Shaping a nanobody against an oyster C-type lectin domain

Our target was a C-type lectin domain-containing protein from Ostreidae, the oyster family. Its site combined a helix, short stretches of strand and the neighbouring loops, with acidic, polar and hydrophobic side chains lying close together.

The target sequence was: MIRIFCFVVLVTVASTERACDNGWLPYNNHCYWLSPSPLSFNNAVDICSKKGSNLIEIKDAAEEKWVFLQSRIRRYKTFWIGLTDVVNQNEYVYSSSGTKPIYTNWDKGQPQIGTKEDCAALPIDRKKWHDYPCSSKLQYICRKPANHYV

The starting binder, a nanobody of 123 residues, was: QVQLVESGGGLVQAGGSLRLSCAASGRTSSLKTMGWFRQAPGKERESVAAISLSDGSTHYADSVKGRFTISRDNSKNTVYLQMNSLKPEDTAVYYCAAALVGLAFRERFFQYWGQGTQVTVSS

Here is the predicted structure of the unmutated complex.
């Protein structure tokens, strides 16, 4: 009995202790990596893809609040979110799937009417989404499922 | 790195058909869209067709709807553009492209490009 209990504890600790890789923050069965330096939208998507992840797609207010706090701790000014109008101008969809978001948090008058600002971001001082030129260099956040879900 | 290689271009008479192929190699597992663009002499490159590699949904330029069909093979590493009822205005270099975002159509969201294949439609 004691040896079986110790074995289960060791396996459980080894299995669950590293839900996220070093440098990734755990939240709600996902792992988040906050960039140390800014990139254009496409380059940010590429880096997140190379990390086996996606650029963050904010699904609800609770996730947004948590991510916002993490970004503010790291003194971000603005960070990319995974929304673009990749097919039709001004029709924003999730960058990973092309599906329309249910949760949105656009600032008043956003997204701006105009052809140059096709990528969504969250300015910390506004707390609400704005569109930006995709060539802008902004901080970004990658998200992936937690490592352990076997 | 992703490498894209087009094939199937050539000369065809108006009203004819061609099928273009694009083979992707390298780190293809991260690709979410493949598509076709074209550039006629003296004109800007334009989007033609795109297909989502996740769910197979498609998008077409208005100028080619009903005439062109984009498709993919079961491996998801090769896409095709079936071009029917070709017109002289379809004459262009056709480029295969790939994106890391889902169902992209606008050029700025495509990061990987092939070298192009010439399609010439004679009247």
């Amino acid at each position: 009995m004691i040896r079986i209990f110790c074995f289960v504890v060791l396996v459980t600790v080894a299995s669950t202790e590293r839900a996220c890789d070093n440098g990734w923050l755990p939240y709600n069965n996902h792992c988040y990596w906050l960039s140390p330096s800014p990139l254009s939208f496409n380059n940010a998507v590429d880096i997140c893809s190379k990390k086996g992840s996606n650029l963050i797609e904010i699904k609800d207010a609770a996730e947004e609040k948590w991510v916002f706090l993490q970004s503010r701790i790291r003194r971000y000014k603005t960070f990319w979110i995974g929304l673009t109008d990749v097919v039709n101008q001004n029709e924003y969809v999730y960058s990973s799937s092309g599906t329309k978001p249910i949760y949105t948090n656009w600032d008043k008058g956003q997204p701006q009417i105009g052809t140059k600002e096709d990528c969504a971001a969250l300015p910390i001082d506004r707390k609400k989404w704005h569109d930006y030129p995709c060539s802008s260099k902004l901080q970004y956040i990658c998200r992936k499922p937690a490592n352990h879900y076997v | 790195q992703v490498q894209l290689v087009e094939s199937g271009g050539g000369l065809v008479q108006a009203g004819g058909s061609l099928r273009l192929s694009c083979a992707a190699s390298g780190r293809t597992s991260s690709l979410k869209t493949m598509g076709w663009f074209r550039q006629a002499p003296g004109k800007e490159r334009e989007s033609v067709a795109a297909i989502s590699l996740s769910d197979g949904s498609t998008h077409y330029a208005d100028s080619v709807k009903g005439r062109f069909t984009i498709s993919r093979d079961n491996s998801k590493n090769t896409v095709y553009l079936q071009m029917n009822s070709l017109k002289p205005e379809d004459t262009a270099v056709y480029y295969c492209a790939a994106a890391l975002v889902g169902l992209a159509f606008r050029e700025r969201f495509f990061q990987y490009w092939g070298q192009g294949t010439q399609v010439t439609v004679s009247s």

Residues are numbered sequentially along each chain, not by an antibody scheme. Every structure and outcome here was computed, and none was measured.

In the starting model, the binder made most of its contacts through CDR3, its third binding loop. This loop met the target's helix at N42, V45 and D46, lay along target T84 to V87, and reached target S95, D118 and C134. Each trial made one mutation in the best design so far, which I will call the working design.

The first trial changed G to P at binder position 102, in CDR3, and predicted affinity decreased relative to the starting design. The glycine had made a backbone-to-backbone hydrogen bond with target S95, whereas the proline variant could not be placed reliably. Proline has no amide hydrogen and restricts the backbone, either of which may have disturbed that pairing.

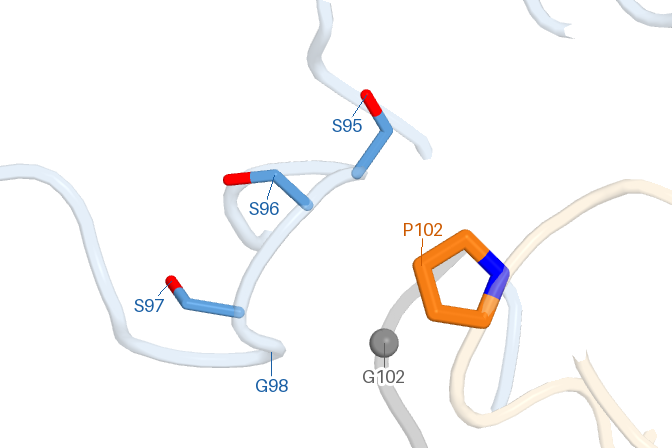
G to P at position 102 beside target S95 to G98, with the old side chain gray, the new one orange and target residues blue. The close-ups each come from a single predicted structure, whose polar contacts are dashed; some don't hold up in repeat predictions, and the text doesn't count them.

Next door, V to N at position 101 was predicted to impair binding severely. The valine had rested against target V45 and S95, and with asparagine no dependable arrangement emerged. A polar amide was probably a poor partner for the hydrophobic V45.

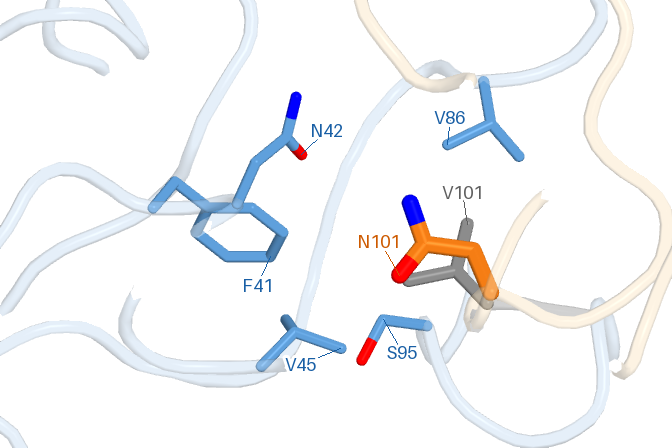
V to N at position 101, with target F41, V45, V86 and S95.

After V to G at position 101, the computed affinity for the target was much lower. Glycine removed the side chain that had touched target V45 and S95, and the binder's placement was again uncertain. Both results suggested a need for nonpolar bulk here, and valine stayed.

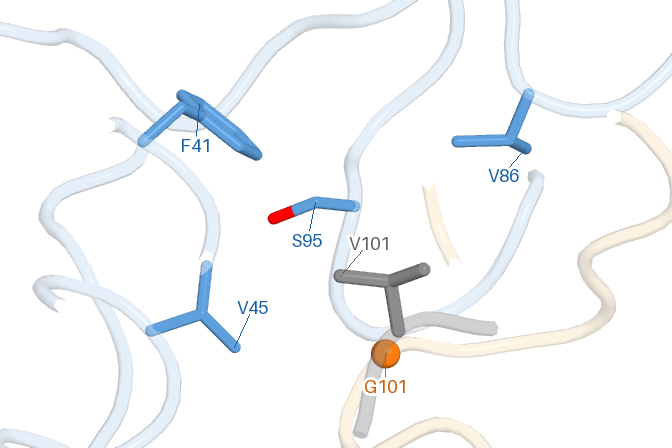
V to G at position 101, near target F41, V45, V86 and S95.

With R to K at position 106, further along CDR3, the modelled interaction gained strength over the working design. Lysine preserved the salt bridges to target D85 and D118 and the hydrogen bonds to the backbone of D85 and V86. It gave up some packing but formed a hydrogen bond to target Q89, while binder R27, in CDR1, gained bonds to target D46 and S49. The smaller charged group may have fitted this acidic patch more easily. The mutation was carried forward.

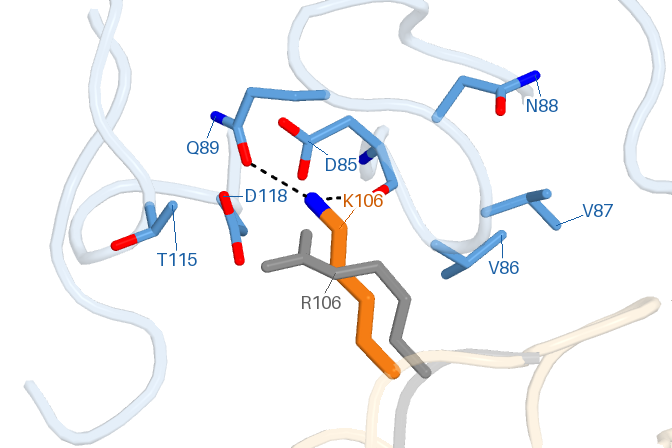
R to K at position 106, among target D85, V86, Q89 and D118.

Then came F to M at position 105 in CDR3, and predicted affinity was roughly maintained. Both residues made a backbone hydrogen bond with target V86 and leaned on V87, so another hydrophobic side chain could apparently do the same job. The working design kept phenylalanine.

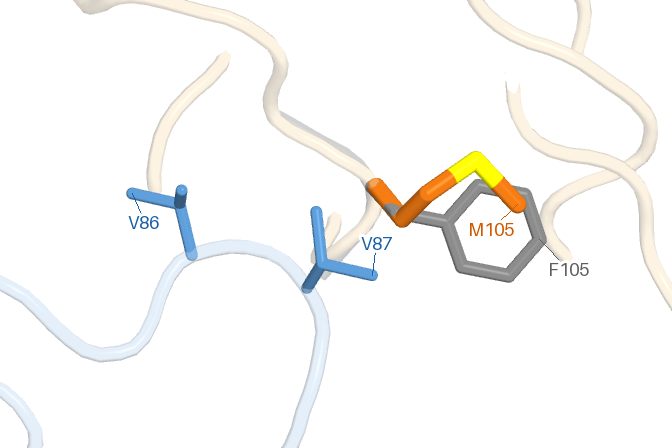
F to M at position 105, beside target V86 and V87.

The next variant carried L to K at position 100 in CDR3, and its expected affinity fell below that of the working design. Lysine lay against target D46, as leucine had, and added a salt bridge to it. However, binder R27 lost its own salt bridge to D46 and its hydrogen bond to target S49. The new charge may simply have displaced an existing partner, and leucine was retained.

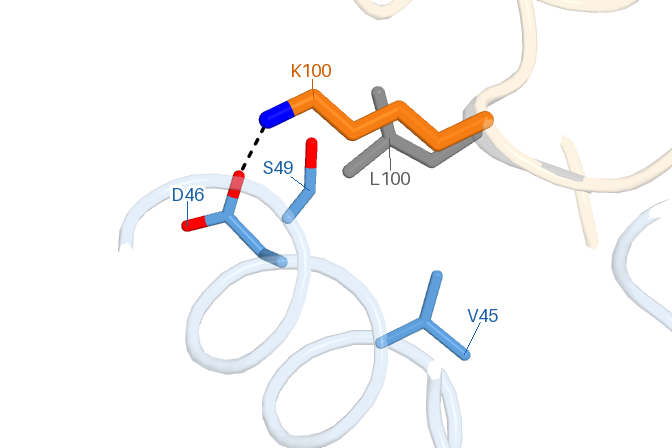
L to K at position 100, with target V45, D46 and S49.

Changing G to Q at position 102 was predicted to improve binding. Glutamine kept the backbone bond with target S95, added a hydrogen bond to the backbone of S96, and settled against S97 and G98. Elsewhere, binder L103, R108 and Q111 gained contacts, while F105 and K106 lost their backbone bonds to target V86. A flexible polar side chain seemed able to engage a part of the target loop that glycine could not reach. Q102 joined K106 in the working design.

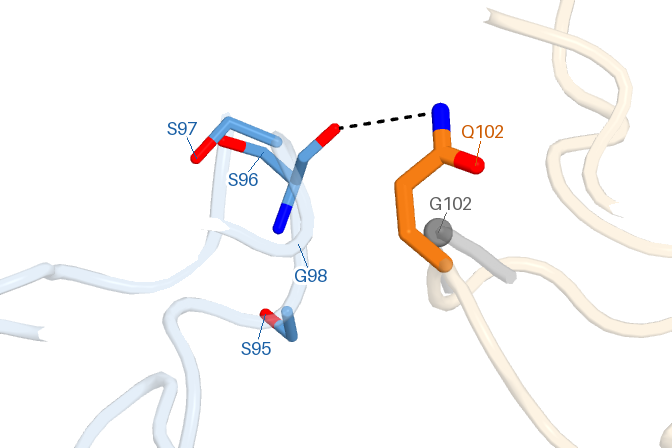
G to Q at position 102, alongside target S95, S96, S97 and G98.

After F to Y at position 109, also in CDR3, the computed affinity was higher. Both rings touched target T84, D85 and C119, but tyrosine traded contacts with V86, D118 and C134 for one with F41. It also made hydrogen bonds to both the side chain and the backbone of target D85, although binder K106 lost its bond to that backbone. Binder V101 now reached target T84 as well. The added hydroxyl, with polar partners close by, was the likely source of the gain, and Y109 was adopted.

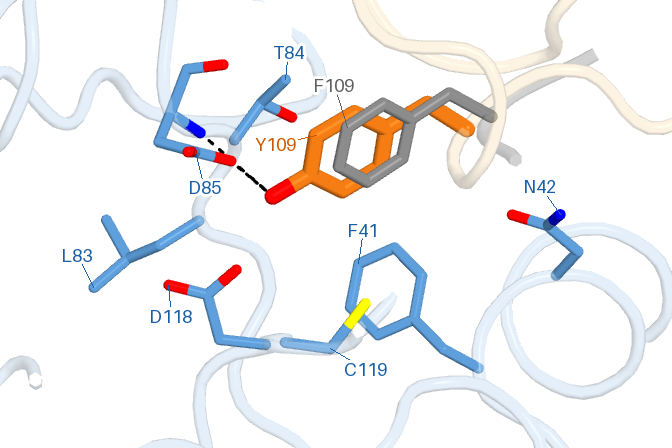
F to Y at position 109, among target F41, T84, D85 and C119.

With K to R at position 106, restoring the original residue, the modelled interaction lost strength against the working design. By now lysine contacted only target D85, through packing and a salt bridge. Arginine bridged both D85 and D118, added backbone hydrogen bonds and touched V86, V87 and Q89. These richer contacts did not explain the loss, but both comparisons at this position favored lysine, which stayed.

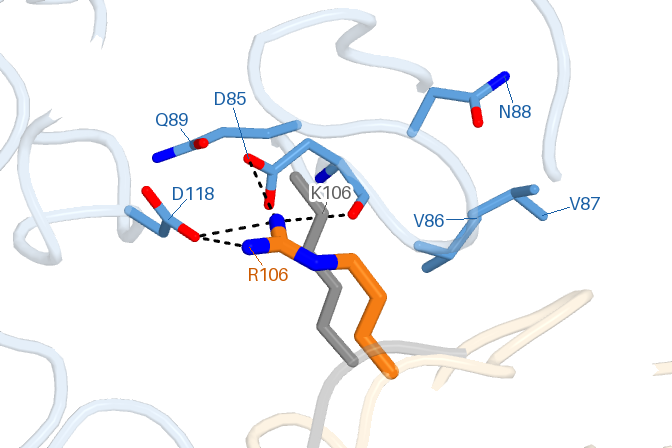
K to R at position 106, with target D85, V86, V87, Q89 and D118.

The following trial was F to T at position 110 in CDR3, and predicted affinity worsened sharply. Phenylalanine had only grazed target N42, and threonine made a backbone hydrogen bond to it. Although other contacts also appeared, binder V101, L103 and R108 lost their packing against target V45, V86 and D118, respectively. The aromatic ring may therefore have supported the shape of the binder's own loop. It remained in place.

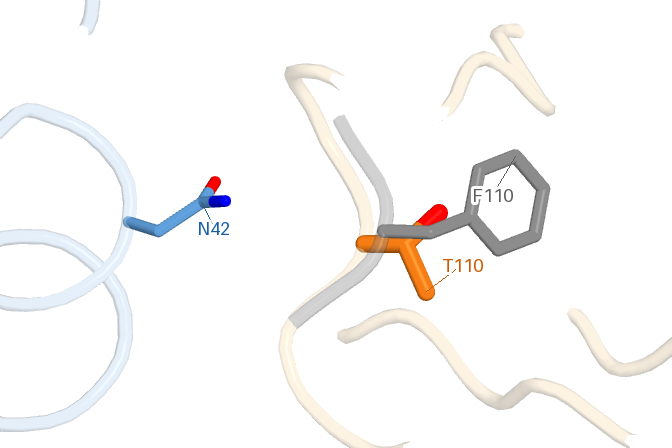
F to T at position 110, next to target N42.

For the variant with L to H at position 100, expected affinity dropped far below that of the working design. Leucine had covered target V45 and D46, whereas histidine touched S49 instead and formed a hydrogen bond with it. Binder R108 also lost its hold on target D118. The new polar contact apparently could not repay these losses, and the mutation was set aside.

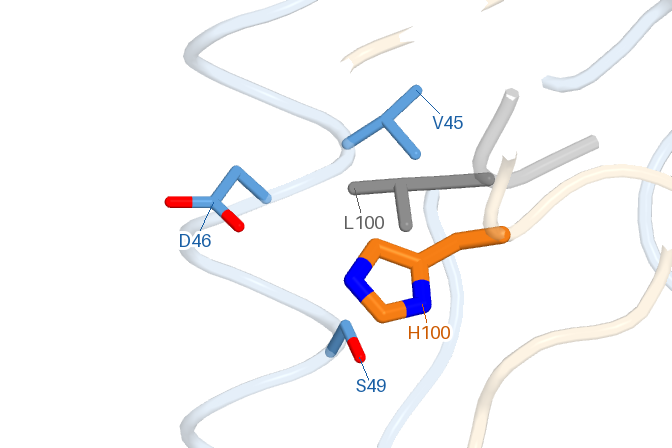
L to H at position 100, near target V45, D46 and S49.

Mutating V to Y at position 101 was predicted to weaken binding greatly. Valine had nestled among target V45, T84 and S95, and the tyrosine variant gave no trustworthy model of the complex. Taken with asparagine and glycine, this suggested a snug space suited to a small hydrophobic side chain. Valine was kept.

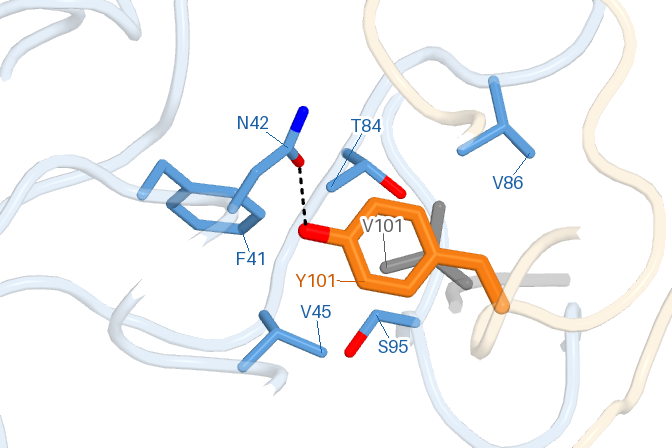
V to Y at position 101, with target F41, V45, T84 and S95.

After R to L at position 108 in CDR3, the computed affinity was about the same. Leucine lost the salt bridges to target D85 and D118, but preserved the backbone hydrogen bond to N42 and the packing against D118 and C134. Charge seemed dispensable here, perhaps because salt bridges must repay the cost of shedding water. The working design retained arginine.

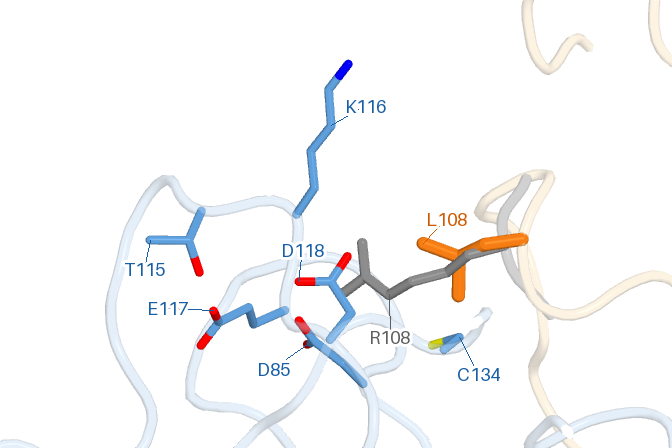
R to L at position 108, beside target D85, D118 and C134.

With Q to H at position 111, near the end of CDR3, the modelled interaction kept roughly the strength of the working design. Glutamine had touched target N42 and made a hydrogen bond to N43. Histidine lay against both and bonded to D46 instead, while binder R108 lost its salt bridge to target D118. The exchange appeared to balance out, and glutamine stayed.

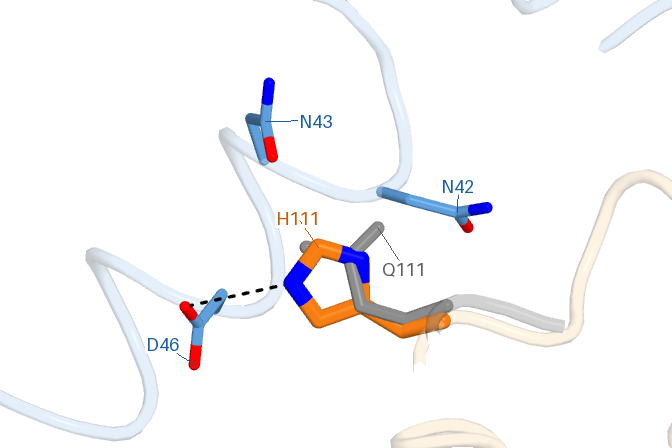
Q to H at position 111, with target N42, N43 and D46.

Next came Y to M at position 109, and predicted affinity worsened. Methionine touched target T84 and C134, but lacked tyrosine's hydrogen bonds to D85 and its contacts with F41 and C119. Binder V101 also slipped away from target T84. Hydrophobic character alone seemed insufficient, and tyrosine was retained.

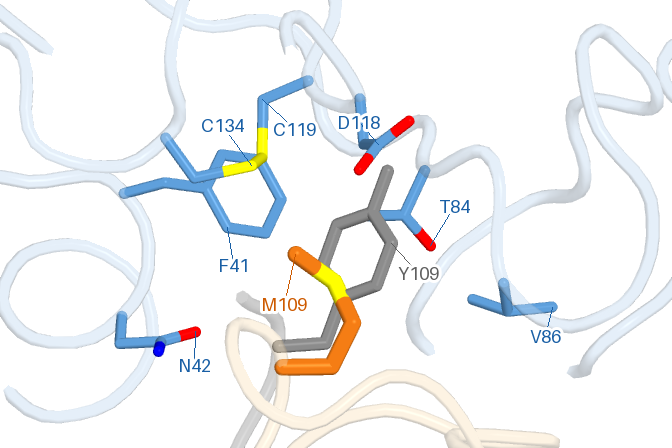
Y to M at position 109, among target F41, T84, C119 and C134.

In the variant with L to Y at position 100, expected affinity decreased relative to the working design. Tyrosine still met target D46 but no longer V45. Binder S30 gained a hydrogen bond to target S49, while binder V101 and Y109 lost contact with target T84 and C119, respectively. The larger ring may have unsettled the surrounding fit, and leucine remained.

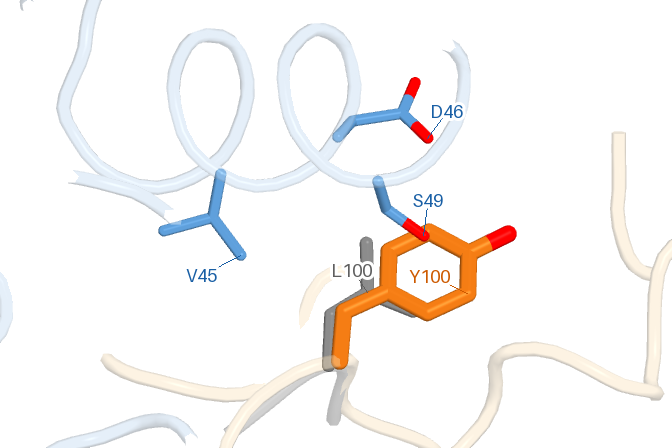
L to Y at position 100, alongside target V45, D46 and S49.

Changing Y to D at position 109 was predicted to impair binding heavily. Tyrosine had fitted against target F41, T84 and C119 and bonded to D85, while the aspartate variant could not be positioned with confidence. Losing the ring and bringing a negative charge near target D85 and D118 probably both contributed. The mutation was dropped.

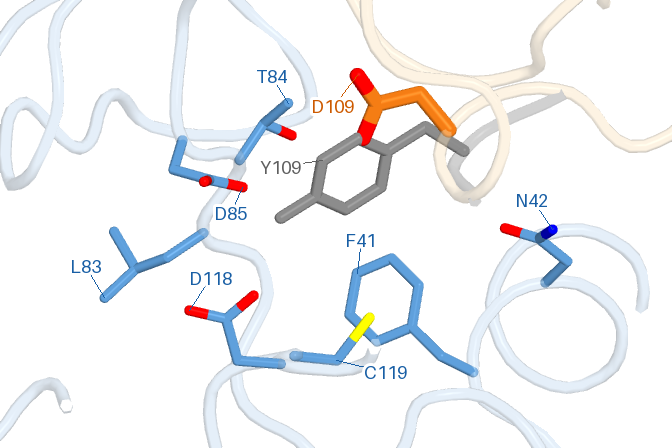
Y to D at position 109, laid onto the earlier design's pose, with target F41, T84, D85 and D118.

The best design overall thus carried R to K at position 106, G to Q at position 102 and F to Y at position 109. It was predicted to bind far better than the start, and its interface was modelled with confidence.

Its sequence was: QVQLVESGGGLVQAGGSLRLSCAASGRTSSLKTMGWFRQAPGKERESVAAISLSDGSTHYADSVKGRFTISRDNSKNTVYLQMNSLKPEDTAVYYCAAALVQLAFKERYFQYWGQGTQVTVSS

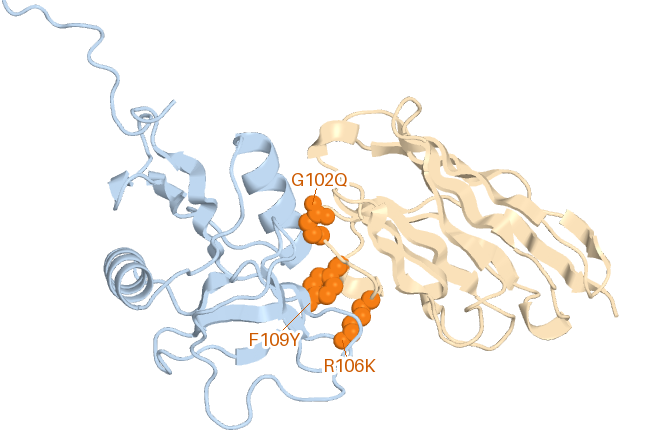
The whole final complex, with the target pale blue, the binder pale orange and the side chains that differ from the start as orange spheres.

So what did this target want from a binder? The predictions favored an interface carried by CDR3, with aliphatic side chains against the target's helix: leucine at binder position 100 and compact valine at 101. They favored glutamine at 102 along the target's S95 loop, lysine over arginine at 106 beside target D85, and tyrosine at 109, combining ring packing with hydrogen bonds to that same aspartate. Phenylalanine at 110 was worth keeping despite its slight contact with the target. There was more freedom at 105, 108 and 111, which tolerated methionine, leucine and histidine, respectively.

The predictions argued against proline at 102, against a polar, absent or bulky side chain at 101, and against lysine or the aromatic rings tried at 100. They also disfavored giving up the ring at 109 or 110, with an acid at 109 and threonine at 110 especially costly. An added salt bridge or hydrogen bond did not by itself ensure better predicted binding, so each had to be weighed against what changed in the rest of the interface.